# Minibinder mutants against a 2Fe-2S cluster binding domain

The target is a 2Fe-2S iron-sulfur cluster binding domain-containing protein from Pseudomonadota.

Target sequence: MVNVTYIDPAGASVTVGLPQGWSLMQGAVANGVDGILGECGGSCVCATCHCHVEEARLADLPAASADEVDLLDSLPEGRQANSRLACQIKASAAIEGLVVTVVPVQV

Starting binder: PPYRAFLAVKKRYFDDVMDIIYDLGEEWARENPGFEIGIEVEEKKKVKAIFVYPKDERYELVFKRYARELRSRVGEWVMRNQ

Folding the sequences together gives this model.
């Protein structure tokens, strides 16, 4: 199990254990984390799993794919350097204890 | 500002995705009289950004369900056509 902490838009945090290989999106949905919806199934066409990764841990993540970068660059509210899509981050030992902040998306 | 659903798709997928948007919109209008969608498109460097919204904000709850189904169908289509 890999422990990840989600901070929701209201500022409440929840720490969950993820099976290795699960995405952060799958973990959030399975544990009822508010604000991560994953409605496009990780196809990089929607922003319903947008989150901010704690900056100190960015180097622990695999680089974002071109598809993820293109989607993030198109966000109407803009992206930050620590913006990632939760569907694109897989649980591994490298991300143990990772903290992410949910970015609310207009629906 | 009105509620809207955001999609970003590669330019080569745009026509097919627009077909999905309109086809689903017609399906939902038949089941929800008065429901109608609006669309705005922005050209970006690598993608087209598509904003879909309910023309009448009184249909916001219906629109949210439409948007959930739309994102699912577009996601599935994109995954099949990569």
């Amino acid at each position: 199990m890999v422990n990840v902490t989600y901070i929701d838009p209201a500022g409440a945090s929840v720490t969950v254990g993820l099976p290795q290989g699960w995405s952060l999106m799958q973990g959030a949905v399975a544990n009822g984390v508010d604000g991560i919806l994953g409605e496009c199934g990780g196809s990089c066409v929607c922003a319903t799993c947008h989150c901010h990764v704690e900056e100190a841990r960015l180097a622990d993540l695999p680089a974002a794919s071109a598809d993820e970068v293109d989607l993030l660059d198109s966000l109407p509210e803009g992206r930050q350097a620590n913006s990632r899509l939760a569907c694109q981050i897989k649980a591994s030992a490298a991300i143990e204890g990772l903290v992410v902040t949910v970015v609310p998306v207009q629906v | 500002p009105p509620y809207r659903a955001f999609l970003a798709v590669k330019k080569r997928y745009f026509d097919d995705v627009m077909d999905i948007i309109y086809d689903l919109g017609e399906e939902w209008a038949r089941e929800n009289p008065g429901f109608e969608i609006g669309i705005e498109v922005e050209e970006k460097k690598k993608v087209k950004a598509i904003f879909v919204y309910p023309k009448d904000e009184r249909y916001e709850l219906v629109f949210k369900r439409y948007a959930r189904e739309l994102r699912s169908r577009v996601g599935e289509w994109v995954m099949r056509n990569q």

All structures and binding outcomes here are predictions, with no measured affinities behind them.

## Mutant 1

Binder loop residue V47 only grazes target D70 and S74. When you put V to R at position 47 into the binder, predicted affinity rises sharply. R47 forms a salt bridge with target D67, hydrogen bonds to the C44 and D67 backbones, and lies against D70 and L71. Its length and positive charge probably suit this acidic helix. This mutant becomes the current lead.

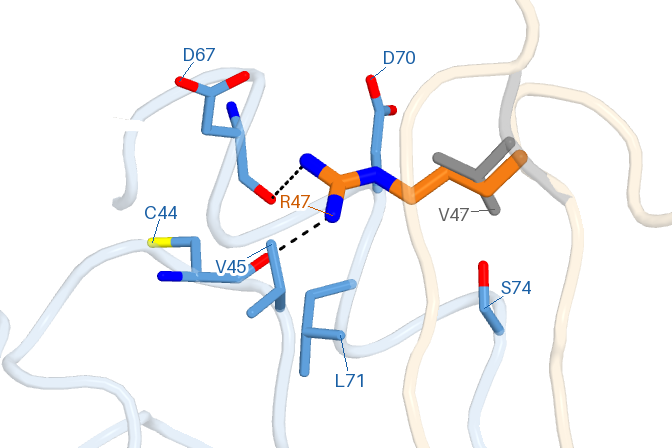
V to R at position 47 near target C44, D67, D70 and L71, with the old side chain gray, the new one orange and target residues blue. These views use one predicted model apiece and draw its polar contacts as dashes; the text follows the consensus of the predictions, so the two can differ.

## Mutant 2

F6, in the binder's first strand, rests against target A47, L71, S74, L75 and P76. Consider F to Q at position 6, which is predicted to bind far worse than the current lead. Q6 keeps only P76, suggesting that a polar amide cannot replace the ring on this mostly hydrophobic patch.

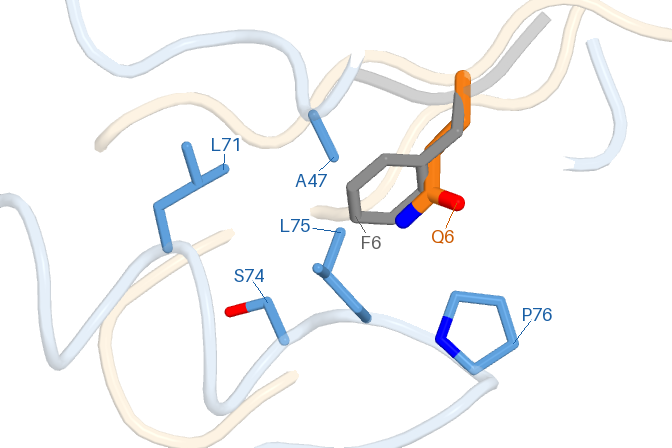
F to Q at position 6, with target A47, L71, S74, L75 and P76.

## Mutant 3

This mutant pairs R to Y at position 47 with G to M at position 75. Binder R47 bonds to target C44 and D67, while G75, in the second helix, skims target C40, S43 and V45. According to the structural model, the pair greatly decreases predicted binding. The mutant cannot be placed reliably, so either lost charge or crowding by methionine could be responsible.

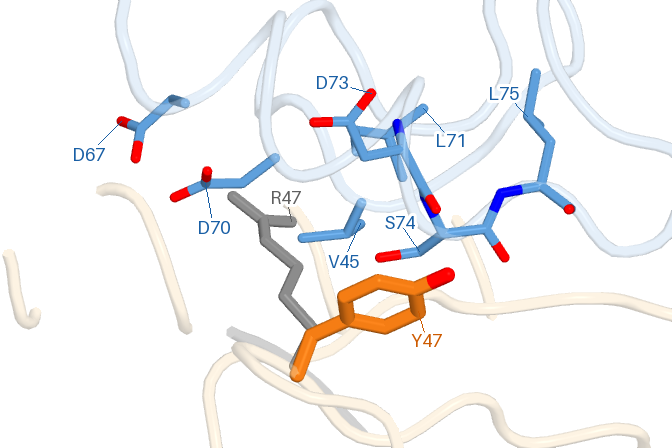
R to Y at position 47, laid onto the earlier design's pose, near target D67, D70 and L71.

## Mutant 4

The mutations are Y to P at position 3 and E to R at position 76. Binder loop residue Y3 touches target V107; E76, in the second helix, has no lasting contact. In simulations of the complex, this variant is predicted to bind more favorably than the current lead. P3 touches target Q106 and V107, binder F63 gains V107, and R76 stays clear. A closer fit to the target's tail or a more positive charge could help, but the mutations are not separated. Both carry forward.

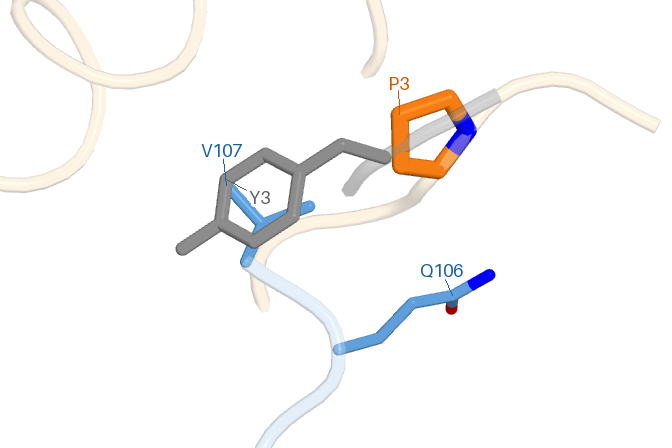
Y to P at position 3, with target Q106 and V107.

## Mutant 5

Binder D23, in the first helix, sits off the interface, while F51, in the third strand, rests on target P76. When you introduce D to E at position 23 and F to L at position 51, predicted affinity falls. E23 stays clear and L51 hardly reaches P76. Binder P3 and R71 also lose their hold on the target's tail. Losing a ring against proline is a plausible but unisolated cause.

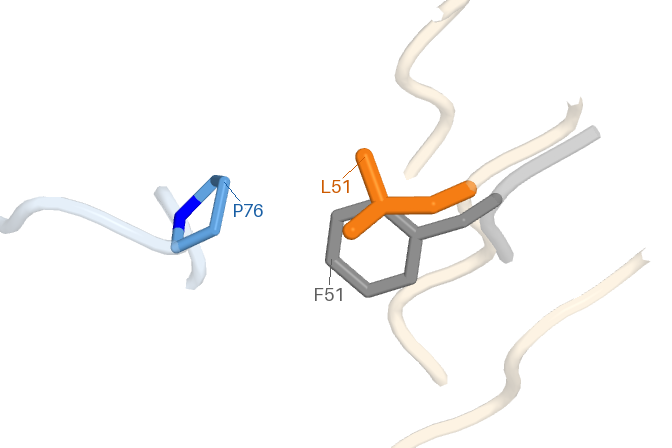
F to L at position 51, with target P76.

## Mutant 6

Binder Y13, in the first helix, has no lasting target contact; F63, in the second, touches target V107. Consider Y to F at position 13 with F to L at position 63, which together improve predicted binding. F13 stays clear and L63 keeps V107. Binder A5 gains target V107 and R71 gains C40, while binder V78 loses S43. The helices may settle more favorably, though neither mutation can take sole credit. This becomes the current lead.

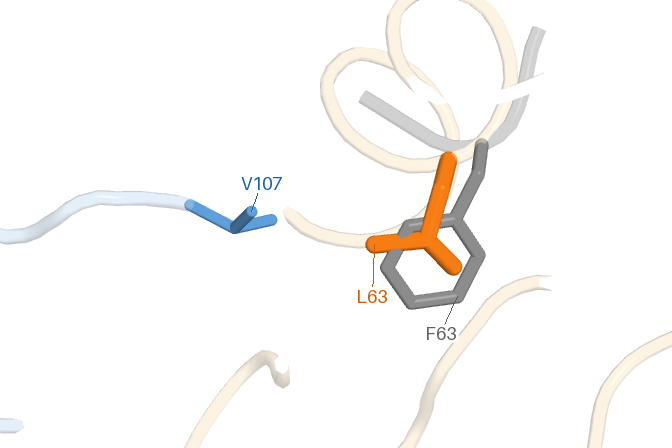
F to L at position 63, with target V107.

## Mutant 7

Binder R68, in the second helix, lies against target E39. According to the structural model, R to K at position 68 leaves predicted binding about the same. K68 keeps that contact, so either long, positive side chain seems adequate. The current lead retains R68.

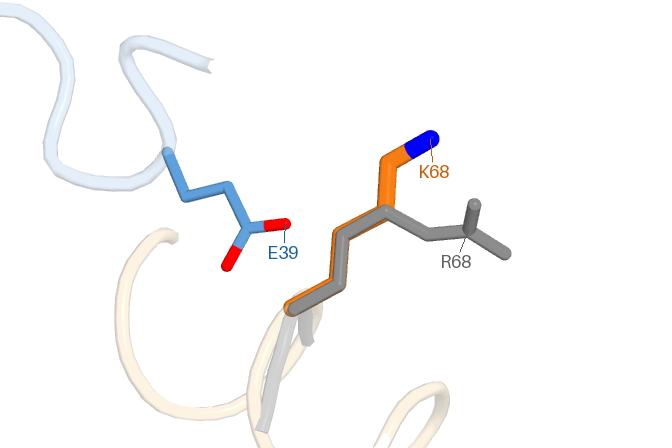
R to K at position 68, with target E39.

## Mutant 8

This mutant combines A to F at position 8 and K to I at position 44. Binder strand residue A8 shares a backbone hydrogen bond with target V45, and loop residue K44 touches S74. In simulations, the variant is predicted to bind far less favorably than the current lead. F8 keeps the bond and reaches target D70, L71 and S74, while I44 only brushes S74. Binder K45 gains a salt bridge with D70, but A5, F6 and L7 lose contacts. The ring may push the strand out of place.

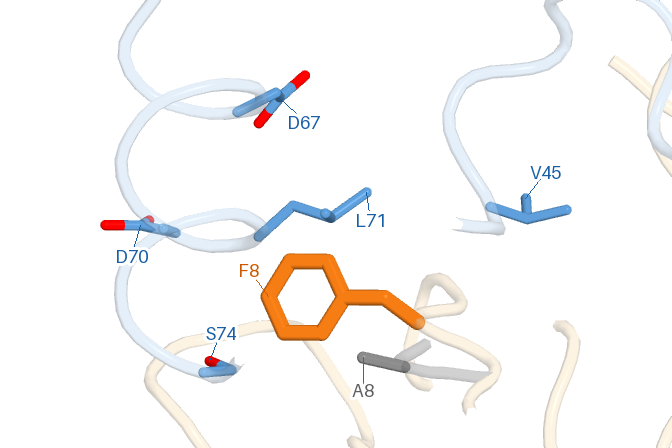
A to F at position 8, with target V45, D67, D70, L71 and S74.

## Mutant 9

Binder R47 links target C44 and D67. When you put R to P at position 47 into the binder, predicted affinity drops steeply. P47 touches target D70 and S74, and binder A5, F6 and K44 lose contacts. Proline has neither charge nor hydrogen bond donors, which likely explains much of the loss.

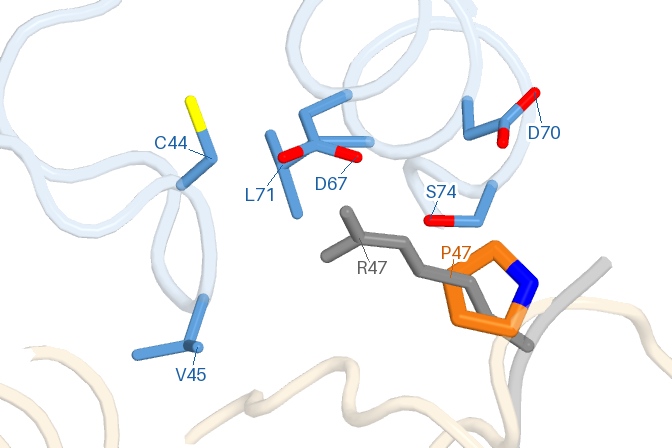
R to P at position 47, with target C44, D67, D70 and S74.

## Mutant 10

Binder V9, in the first strand, sits against target V45. Consider V to W at position 9, which makes predicted binding far worse. No reliable complex emerges, so contacts offer no explanation. Tryptophan may simply be too large here.

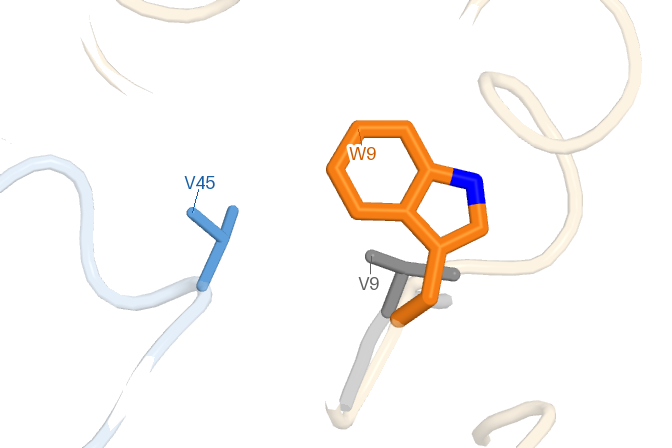
V to W at position 9, with target V45.

## Mutant 11

The mutations are F to L at position 6 and R to H at position 71. Binder F6 covers the hydrophobic patch. R71, in the second helix, forms a salt bridge with target E39, touches C40, C46 and T48, and hydrogen bonds to the V107 backbone. According to the structural model, the pair strongly decreases predicted binding. L6 makes only glancing contacts. H71 hydrogen bonds to E39 and touches C46, but the salt bridge is gone, and binder P3, A5 and L63 release V107. Both replacements may lack reach.

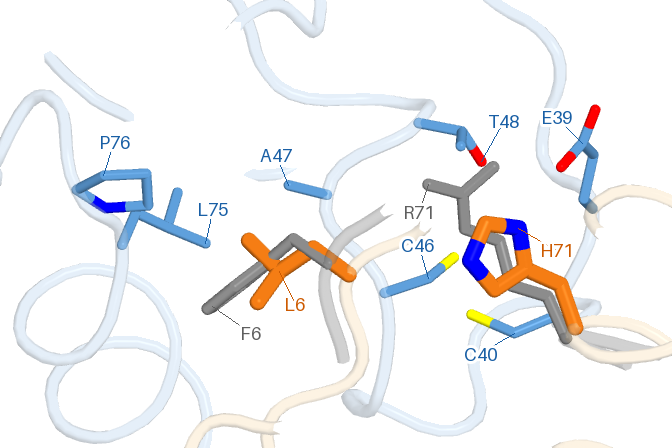
F to L at position 6 and R to H at position 71, with target E39, C46, L75 and P76.

## Mutant 12

Here R to W at position 4 joins A to Y at position 8. Binder loop residue R4 grazes target V107, and A8 bonds to the V45 backbone. In simulations, this variant is expected to bind much less favorably than the current lead. W4 still only grazes V107. Y8 keeps the bond and meets target D70, L71 and S74, while binder P3, A5 and L7 lose contacts. Crowding at position 8 is again plausible, though position 4 may contribute.

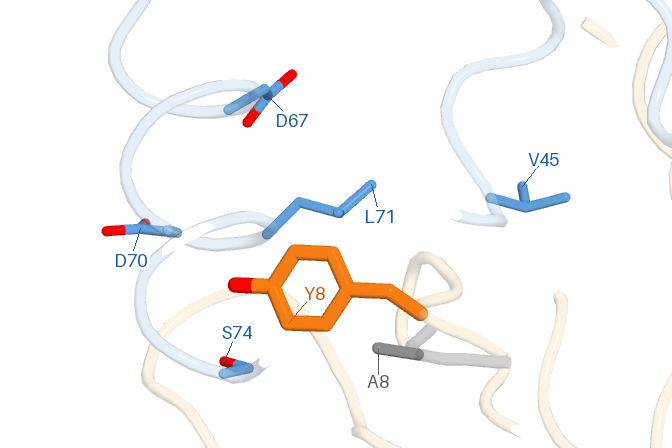
A to Y at position 8, with target V45, D70, L71 and S74.

## Mutant 13

Binder F6 spans the hydrophobic patch, and loop residue K46 touches target D70. When you introduce F to I at position 6 and K to F at position 46, predicted affinity falls sharply. I6 holds only target P76, while F46 still touches D70 without a complementary charge. Binder R47 gains a salt bridge with D70, but A5 and L63 lose V107. Poor coverage of the patch is a likely contributor.

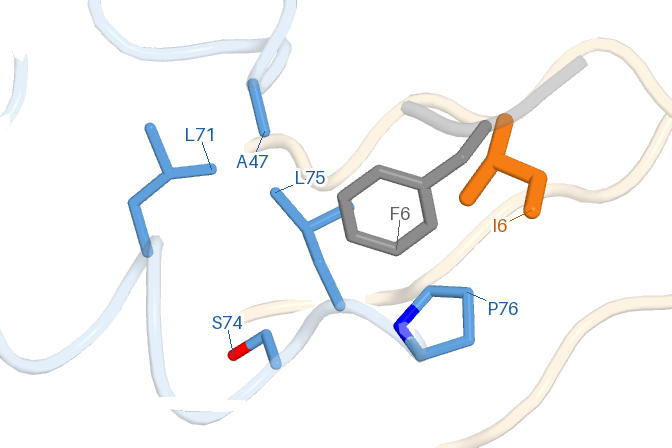
F to I at position 6, with target A47, L71, S74, L75 and P76.

## Mutant 14

Binder F6 contacts target A47, L71, S74, L75 and P76. Consider F to Y at position 6, which greatly worsens predicted binding. Y6 keeps A47, L75 and P76 and hydrogen bonds to the S74 backbone, but L71 is lost, as is binder L63's contact with V107. The site apparently accommodates even an added hydroxyl poorly.

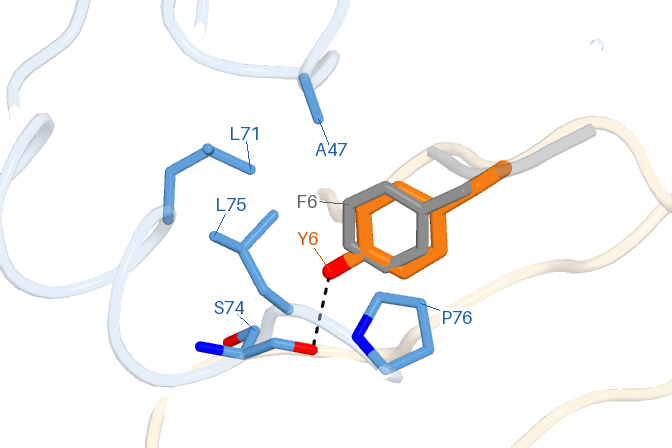
F to Y at position 6, with target A47, L71, S74, L75 and P76.

## Mutant 15

This mutant carries R to G at position 47 and R to V at position 68. Binder R47 bonds to target C44 and D67, and R68 touches E39. According to the structural model, predicted binding decreases greatly. G47 has no lasting contact, while V68 still touches E39. Losing the R47 network is the likelier cause, although both mutations remove positive charge.

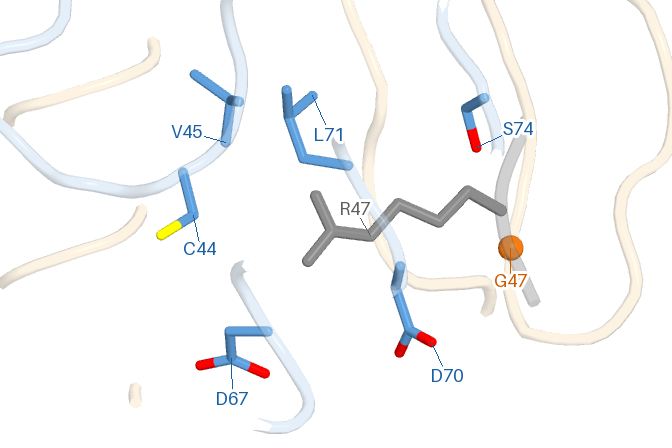
R to G at position 47, with target C44, D67, D70 and L71.

## Mutant 16

A to F at position 8 now accompanies K to N at position 44. Binder A8 bonds to the target V45 backbone, and K44 touches S74. In simulations, the variant is predicted to bind far less favorably than the current lead. F8 again meets target D70, L71 and S74, while N44 disengages. Binder L7 loses V45, K46 loses D70, and K10 loses its salt bridge with D67. Every ring tried at position 8 coincides with the L7 loss, suggesting crowding, though none is tested alone.

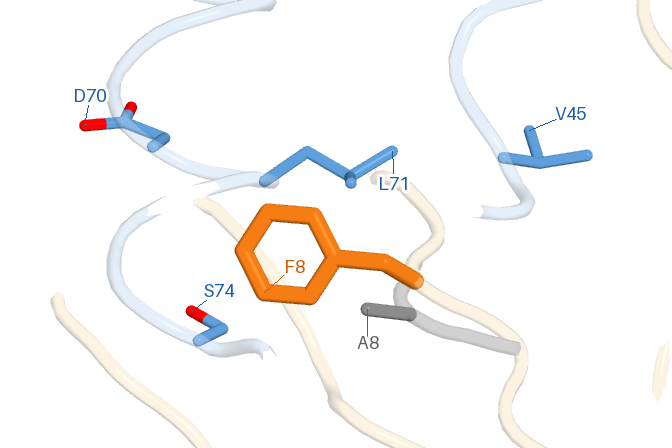
A to F at position 8, with target V45, D70, L71 and S74.

## Mutant 17

Binder F6 covers the hydrophobic patch, and R71 reaches target E39 and the nearby cysteines. When you introduce F to S at position 6 and R to A at position 71, predicted affinity drops steeply. The complex cannot be modelled reliably. Shrinking both side chains probably removes too much interface, but their shares are unknown.

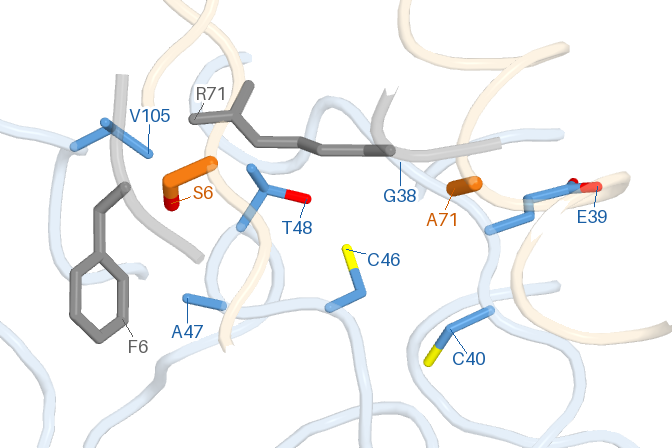
F to S at position 6 and R to A at position 71, with target E39, C40, C46, A47 and T48.

## Mutant 18

Binder R4 only skims target V107. Consider R to L at position 4, which leaves predicted binding far worse. L4 also skims V107, so its own contacts do not explain the result. Binder A5 and L63 lose V107 and F6 loses L71, hinting at an indirect shift.

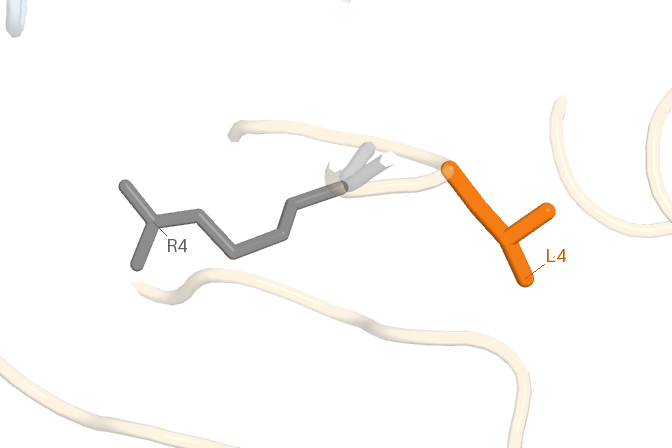
R to L at position 4, with the old binder laid onto the new pose and no target residue close enough to draw.

## Mutant 19

The mutations are F to I at position 6 and V to F at position 78. Binder F6 covers the hydrophobic patch, and V78, in the second helix, touches target V45. According to the structural model, the pair sharply decreases predicted binding. I6 retains only target L75 and P76. F78 adds target S43 as binder M79 loses it, and R47 gains a salt bridge with D70. These gains apparently cannot offset the missing ring, though F78 may carry its own cost.

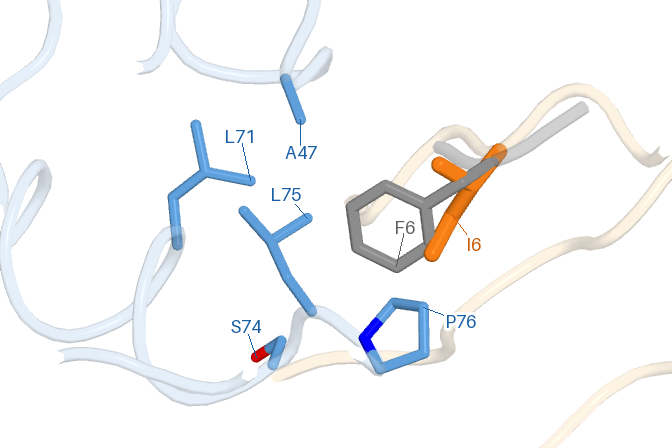
F to I at position 6, with target A47, L71, S74, L75 and P76.

## Best design

Mutant 6 is the best overall and is predicted to bind far better than the start. It carries Y to P at position 3, Y to F at position 13, V to R at position 47, F to L at position 63 and E to R at position 76.

Final binder: PPPRAFLAVKKRFFDDVMDIIYDLGEEWARENPGFEIGIEVEEKKKRKAIFVYPKDERYELVLKRYARELRSRVGRWVMRNQ

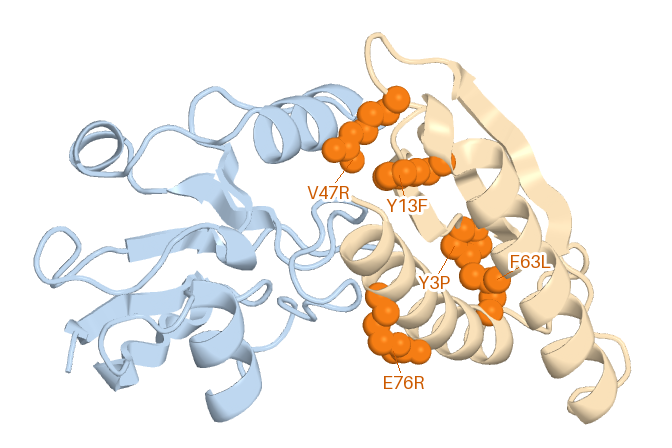
The whole final complex, with the target pale blue, the binder pale orange and side chains that differ from the start as orange spheres.

## What the target wants

The predictions most clearly favor two binder residues: arginine at position 47, bonding to target D67 and the C44 backbone, and phenylalanine at position 6, covering target A47, L71, L75 and P76. Every mutant replacing either fares far worse, even with tyrosine at position 6.

Around target V45, they favor compact side chains at binder positions 8 and 9, with A8 supplying a backbone hydrogen bond. Facing target E39, they favor R71 and accept arginine or lysine at position 68. Binder P3, A5 and L63 give target V107 nonpolar partners, and F51 covers P76. Support for these choices, except at positions 9 and 68, comes only from contacts and paired mutations.

The predictions argue against bulky rings at binder positions 8 and 9, against giving up the positive charges that face the target's acidic residues, and against leucine in place of R4, despite how little that residue touches the target.